An exposed patch of leucine, phenylalanine and methionine with charged residues around it poses a double problem: a binder has to cover the nonpolar surface while making up for the water it strips from the neighboring charges. This mostly helical site on an HPt domain-containing protein from unclassified Lachnospiraceae is such a patch, and the binder is a nanobody of 119 residues. Nothing here has been tested in an assay, and every structure and effect on binding is a model's prediction.

Target sequence: MTVQEFYEEVGGDYNDIMSRLRTEERIKKFAGMFTRDESYNTLIRCVNEGDADEAFRAAHTMKGMCQNMAFTRLYQSSHAITEILRGKDMDGAKQMLDTVTEDYNIVIAGIQKLLA

Starting nanobody: QVQLVESGGGLVQAGGSLRLSCAASGSIEDFVRMGWYRQAPGKQRELVAAIILLDSTNYADSVKGRFTISRDNAKNTVYLQMNSLKPGDTAVYYCNLSEGFRPNSGGYWGQGTQVTVSS

Backbone model:
Amino acid sequence: MTVQEFYEEVGGDYNDIMSRLRTEERIKKFAGMFTRDESYNTLIRCVNEGDADEAFRAAHTMKGMCQNMAFTRLYQSSHAITEILRGKDMDGAKQMLDTVTEDYNIVIAGIQKLLA
Amino acid sequence: QVQLVESGGGLVQAGGSLRLSCAASGSIEDFVRMGWYRQAPGKQRELVAAIILLDSTNYADSVKGRFTISRDNAKNTVYLQMNSLKPGDTAVYYCNLSEGFRPNSGGYWGQGTQVTVSS
């Protein structure tokens, strides 16, 4: 699959990321590094444990990473759960987890296919 | 293996300016995160400034508006422009290039350059 097809599948902005990183080889390298970050796992664990402060920090980190990688769809759900956690609404955060997880899994599966 | 060499430190009077340079032996464009850290005697190493994914910047609150991080990809060099220096900025400054998105993601470190700000 091409990098452009990958961005279309994951709901990202190919033109934005190409304008900033300049080469598809660098995009692939940083996409691989995205999969090694622990923010998603931390977010899930901390929401389930009721640790609002750590959940917020993890969500905020993931939102920033998505913005940097131009993963627009996952950025939107990461932003939404970040704002819910800013208000310490842990029930709302739990309700949002399925959407965040779906968007995250789309990105991870797309990266695995891109780097295969 | 990437080697990092900091330069540009020294003694400066309060209110003065210094520009630190970090020369890398390889392409800095290959790193998710490039940054400057500092460690004063008896204190923990702290983040000063970082560039993430070649274009996003982050600064410690204590240096906002006074310090500017920048890069020159052609020279494989990261810079820290330090203006309006205060005695509290006295520290060893370390350059870091990392493949991780978080500040403590490991990576390559320089040996450090001393900055001393006299009153």

Numbering runs sequentially along each chain, not by an antibody scheme. The target's nonpolar residues at the site include L21, F30, M33, F34, M65 and M69, and its polar ones include R20, R26, K29, D37 and N68. The nanobody meets them with all three CDR loops. Each variant is made from the best design so far, the current lead, and compared with it. Substitutions are always in the binder.

When D30L+I52T+S56G is introduced into the starting design, predicted binding is greatly weakened. In CDR1, D30 makes a backbone hydrogen bond with target K29, while in CDR2, I52 grazes target N68 and S56 hydrogen-bonds to it. The variant has no reliable bound structure, so its contacts are unknown. Glycine lacks serine's hydroxyl and leucine removes a negative charge near a lysine, and either could contribute.

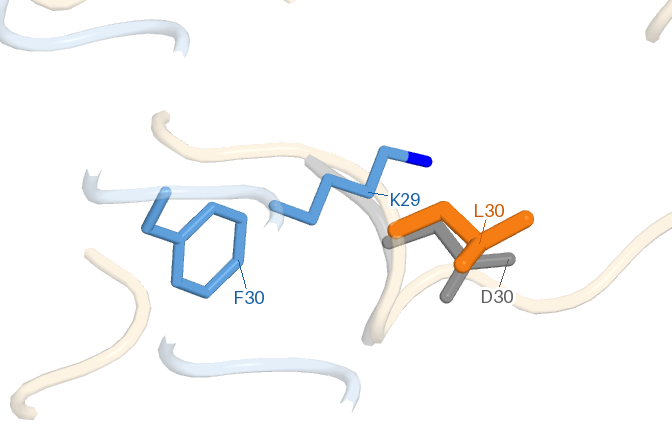
D30L near target K29 and F30, with the variant laid onto the earlier design's pose, the old side chain gray, the new one orange and target residues blue. Each close-up shows one of several predicted models, with close polar atoms joined by dashes; the description keeps to bonds found in a majority of the models.

In the D30N+V32F+R102P variant, predicted recognition of the target is poorer than in the current lead. V32 of CDR1 ordinarily rests on target F30 and M33, and R102 of CDR3 forms a salt bridge with target D37. The variant cannot be placed with confidence. It removes two charges, enlarges a packing residue and constrains CDR3 with proline, so the cause stays open.

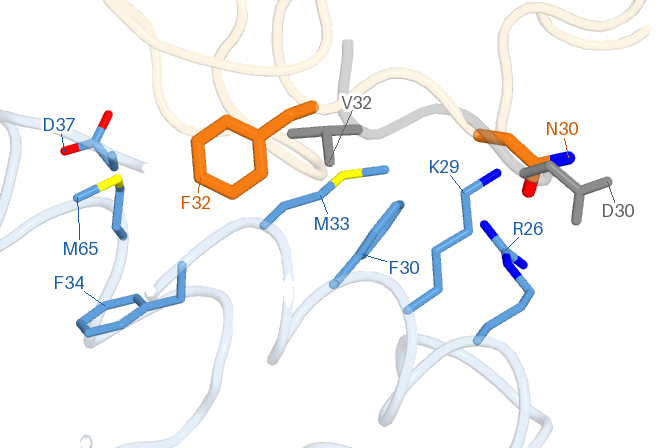
V32F and D30N with target residues including R26, K29, F30 and M33.

For mutant D55G+R102Y, computed binding is diminished. The original side chains form salt bridges, D55 of CDR2 with target R20 and R102 with target D37. Neither replacement is charged, and glycine may also loosen CDR2, but the modelled complex is too uncertain to show what matters.

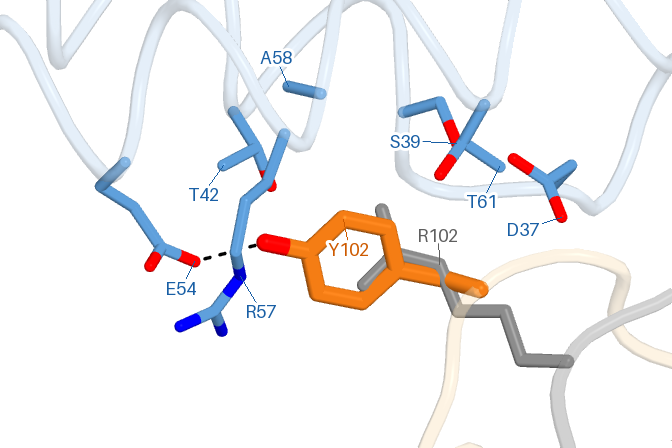
R102Y with target residues including D37, S39, R57 and T61.

Within the binder, the L53V+L54I+D55R change sharply decreases predicted affinity. In the current lead's CDR2, L53 lies against target F30, N68 and M69, and L54 against target L21 and R26. No dependable pose emerges. The leucine replacements keep their nonpolar character, whereas D55R puts a positive charge where target R20 had a negative partner, making repulsion a plausible but unproven explanation.

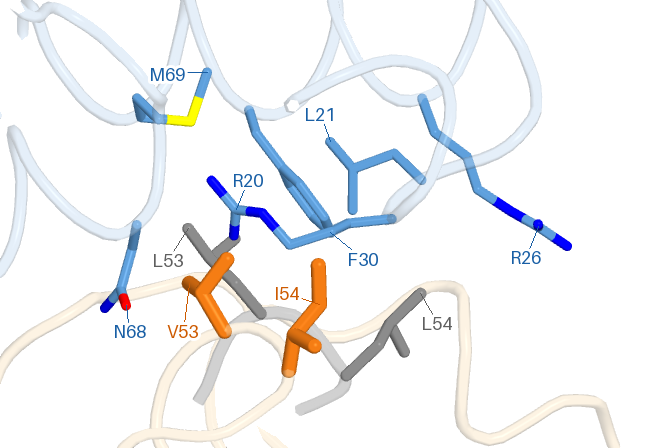
L53V and L54I with target R20, L21, R26, F30, N68 and M69.

When you put V32F+R102H into the binder, predicted affinity roughly holds. F32 keeps the contact with target F30 but not M33, and H102 only brushes target D37. Binder E99 loses its salt bridge to target R36, and binder F101 trades target M33 and F34 for T61, while binder L53 gains target L21. The new packing may offset the losses. Because V32F is tolerated here, suspicion for the earlier decline shifts toward D30N or R102P. The starting design remains the current lead.

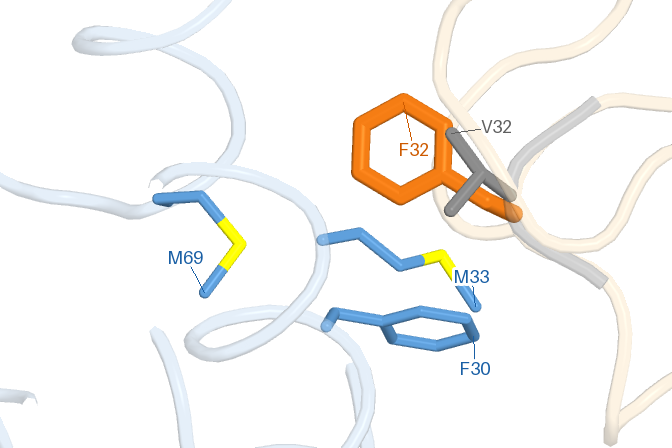
V32F with target F30, M33 and M69.

Predicted affinity after V32N+L54Q+R102H is reduced. The variant's placement is uncertain, but R102H has just been tolerated, which points to the other two substitutions. Both put amides where hydrocarbon lay against the target, at F30 and M33 for V32 and at L21 and R26 for L54. Burying an amide without a hydrogen-bond partner is generally costly.

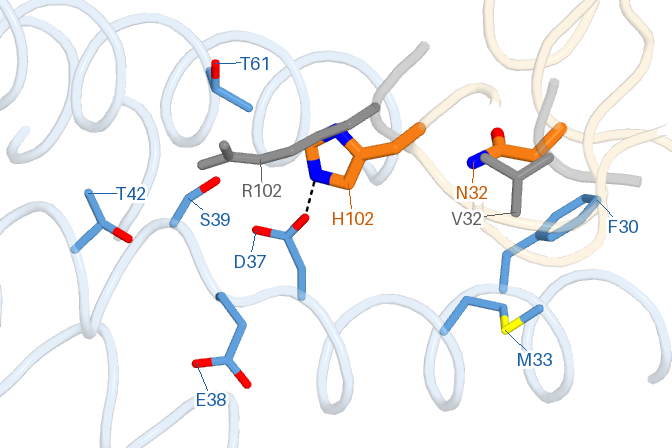
R102H and V32N with target residues including F30, M33, D37 and T61.

When L53I+F101W is introduced into the current lead, modelled binding is left essentially unchanged. I53 keeps target F30 and N68 but releases M69. W101 retains phenylalanine's packing on target M33, F34 and M65, reaches D37 and hydrogen-bonds to N68. Binder L54 also picks up target R20 and N68, and binder R102 pairs with target E54. The contacts do not explain why these additions bring no gain, and the variant is not kept.

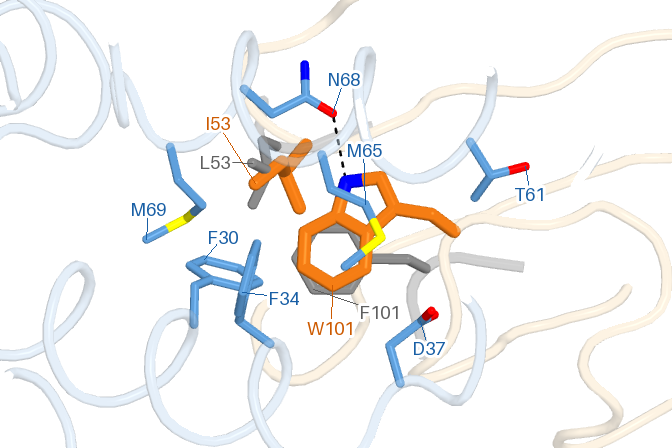
F101W and L53I with target residues including F30, F34, M65, N68 and M69.

In the D30L+F31L variant, computed recognition falls below that of the current lead, and no trustworthy complex is found. F31 of CDR1 only skims target F30, though it might help shape its own loop. D30's hydrogen bond to target K29 involves backbone, so it need not depend on aspartate. Still, this is another decline that includes removing the acid from a basic neighborhood.

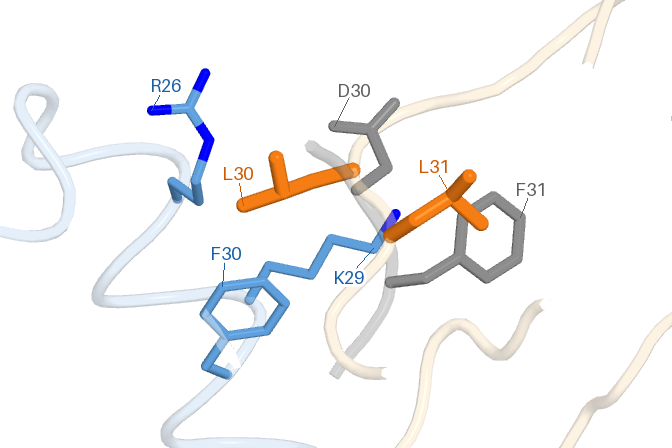
D30L and F31L near target R26, K29 and F30, with the variant laid onto the earlier design's pose.

Mutant E29D+V32Q has diminished predicted binding. E29 of CDR1 lies along target R26 and forms a salt bridge with it, and aspartate offers the same charge with less reach. Q32 again sets an amide where valine met target F30 and M33. Either could hurt, and the pose is too doubtful to separate them.

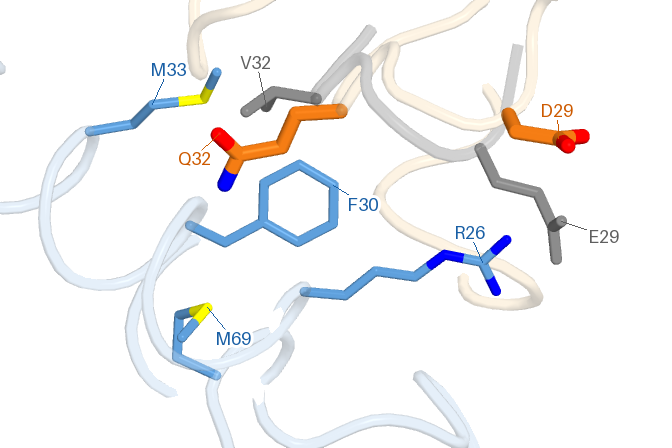
V32Q and E29D with target R26, F30, M33 and M69.

Within the binder, the D55S+R102Q change increases predicted affinity. S55 hydrogen-bonds to target R20 in place of the salt bridge. Q102 likewise exchanges its predecessor's ion pair for hydrogen bonds to target D37 and S39, and it leans on T61. Neutral polar groups are cheaper to take out of water than charged ones, which may be why the trade pays. Unlike D55G+R102Y, this pair puts a compact hydrogen-bonding group at both positions. Both substitutions are carried forward as the current lead.

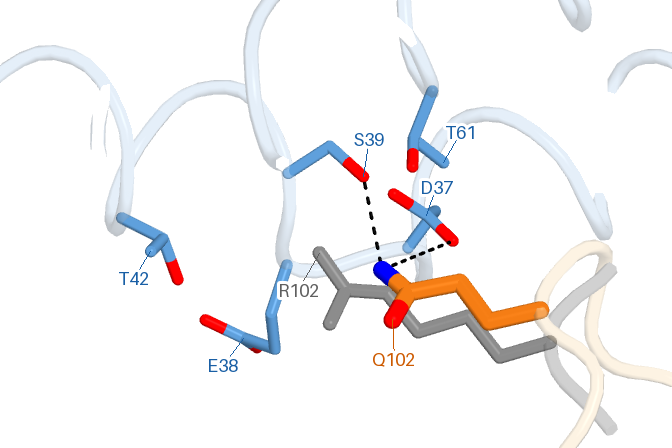
R102Q with target D37, E38, S39, T42 and T61.

When you put L53Q+E99I+Q102Y into the binder, predicted affinity falls steeply, and the variant has no credible pose. Q53 brings an amide to the position facing target F30, N68 and M69. I99 cannot reproduce the salt bridge from E99 in CDR3 to target R36, and Y102 replaces the glutamine bonded to target D37 and S39. Any of the three could be responsible.

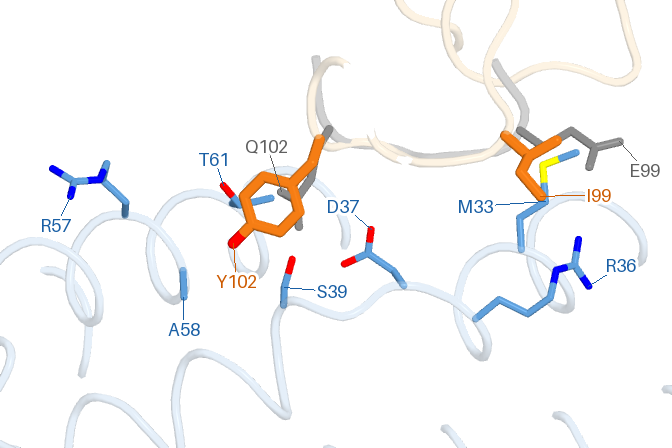
Q102Y and E99I with target residues including M33, R36, D37 and S39.

Predicted affinity after L53V+L54Y+S55T is improved. V53 keeps target F30 and N68 while trading M69 for L21. Y54 preserves the packing leucine had on target L21, R26 and F30 and adds a hydrogen bond to R26. T55 rests against target R20 instead of hydrogen-bonding to it, and binder I52 settles onto target N68. Tyrosine seems suited to a spot where nonpolar surface meets an arginine, though the three substitutions share the credit. All enter the current lead, which also shows that L53V is not inherently harmful.

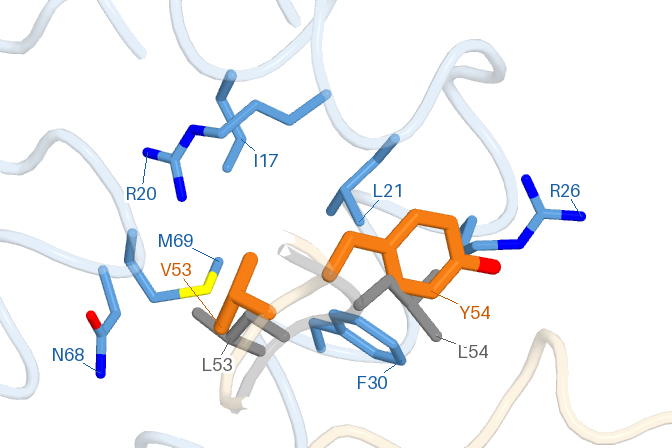
L53V and L54Y with target residues including L21, R26, F30 and N68.

When V32I+S56N is introduced into the current lead, computed binding is severely weakened. I32 touches target F30 and M33 just as valine does, and N56 keeps serine's hydrogen bond to target N68 while adding packing there. Only the packing of binder D30 on target K29 disappears, so the contacts do little to explain so large a drop.

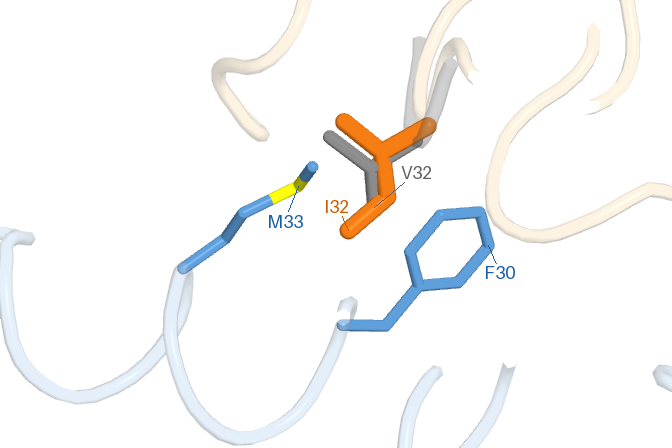
V32I with target F30 and M33.

In the S56N+S105V variant, predicted recognition is improved over the current lead. N56 now hydrogen-bonds to target R20 and lies against N68. In CDR3, V105 just reaches target M33, where serine had no stable contact. The gain comes even though binder E99 leaves target M33 and binder Q102 leaves target S39 and T61. Both substitutions join the current lead. Since S56N appears in both this gain and the preceding loss, V32I is the likelier cause of that loss, although N56 takes different partners in the two.

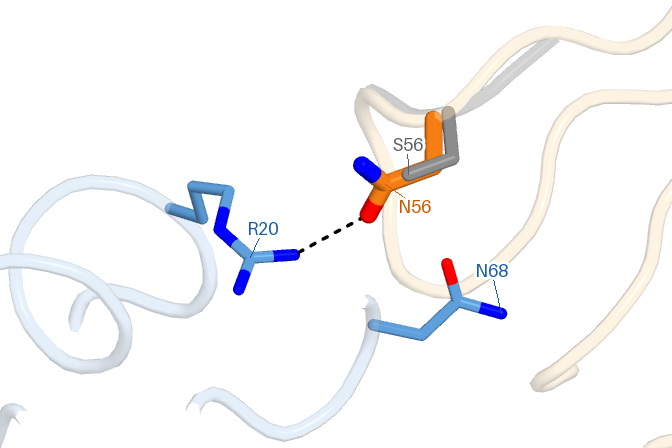
S56N with target R20 and N68.

For mutant Y54L+F101W, modelled binding is greatly diminished. L54 keeps the packing on target L21, R26 and F30 but lacks tyrosine's hydrogen bond. Target R26 also loses its backbone hydrogen bond with binder E29 and its salt bridge with binder D30. W101 keeps target M65 and M69 and gains N68, but leaves M33 and F34, and binder Q102 lets go of target D37. Both residues were acceptable in earlier designs, so their cost appears to depend on their surroundings.

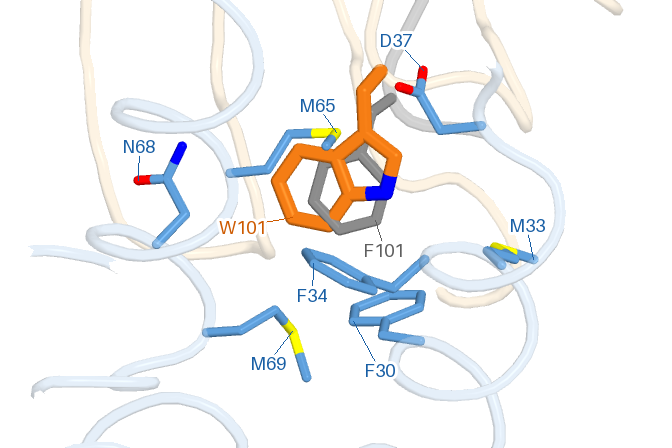
F101W with target residues including M33, F34, M65, N68 and M69.

Within the binder, the Y54E+G100S change strongly decreases predicted affinity. E54 forms a salt bridge with target R26 and still touches L21, but loses F30. In CDR3, S100 gives up glycine's faint contact with target M33. Binder E99 regains target M33 and binder Q102 regains target S39, yet the same two links from binder E29 and D30 to target R26 vanish. Their loss in both variants that replace Y54 suggests that tyrosine helps position this arginine for CDR1, though neither tests it alone.

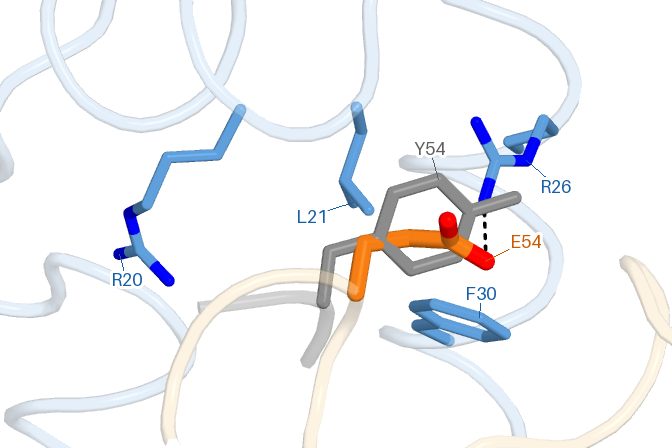
Y54E with target R20, L21, R26 and F30.

The best design overall carries L53V+L54Y+D55T+S56N+R102Q+S105V. It is predicted to bind far better than the starting nanobody, with a confidently modelled interface.

Final nanobody: QVQLVESGGGLVQAGGSLRLSCAASGSIEDFVRMGWYRQAPGKQRELVAAIIVYTNTNYADSVKGRFTISRDNAKNTVYLQMNSLKPGDTAVYYCNLSEGFQPNVGGYWGQGTQVTVSS

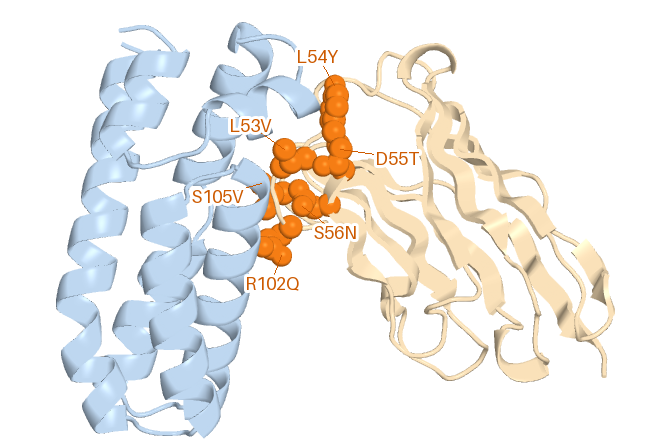
The final complex, with the target pale blue, the binder pale orange and side chains that differ from the start as orange spheres.

The predictions favor nonpolar cover for the target's central patch: binder V32 on F30 and M33, V53 on L21, F30, N68 and M69, and F101 on M33, F34, M65 and M69. Extra bulk at 32 or 101 brings no gain, and variants with amides at 32 or 53, or isoleucine at 32, fare worse. Around target R26, the favored arrangement is tyrosine at binder 54, both packing and hydrogen-bonding, beside the acids E29 and D30, the latter also pairing with target K29.

Elsewhere on the rim, the predictions prefer neutral polar side chains: serine or threonine at binder 55 and asparagine at 56 near target R20 and N68, and glutamine at 102 for target D37. They argue against arginine at 55, tyrosine or proline at 102, and giving up D30 or Y54. Because every variant combines substitutions, each of these preferences remains an inference.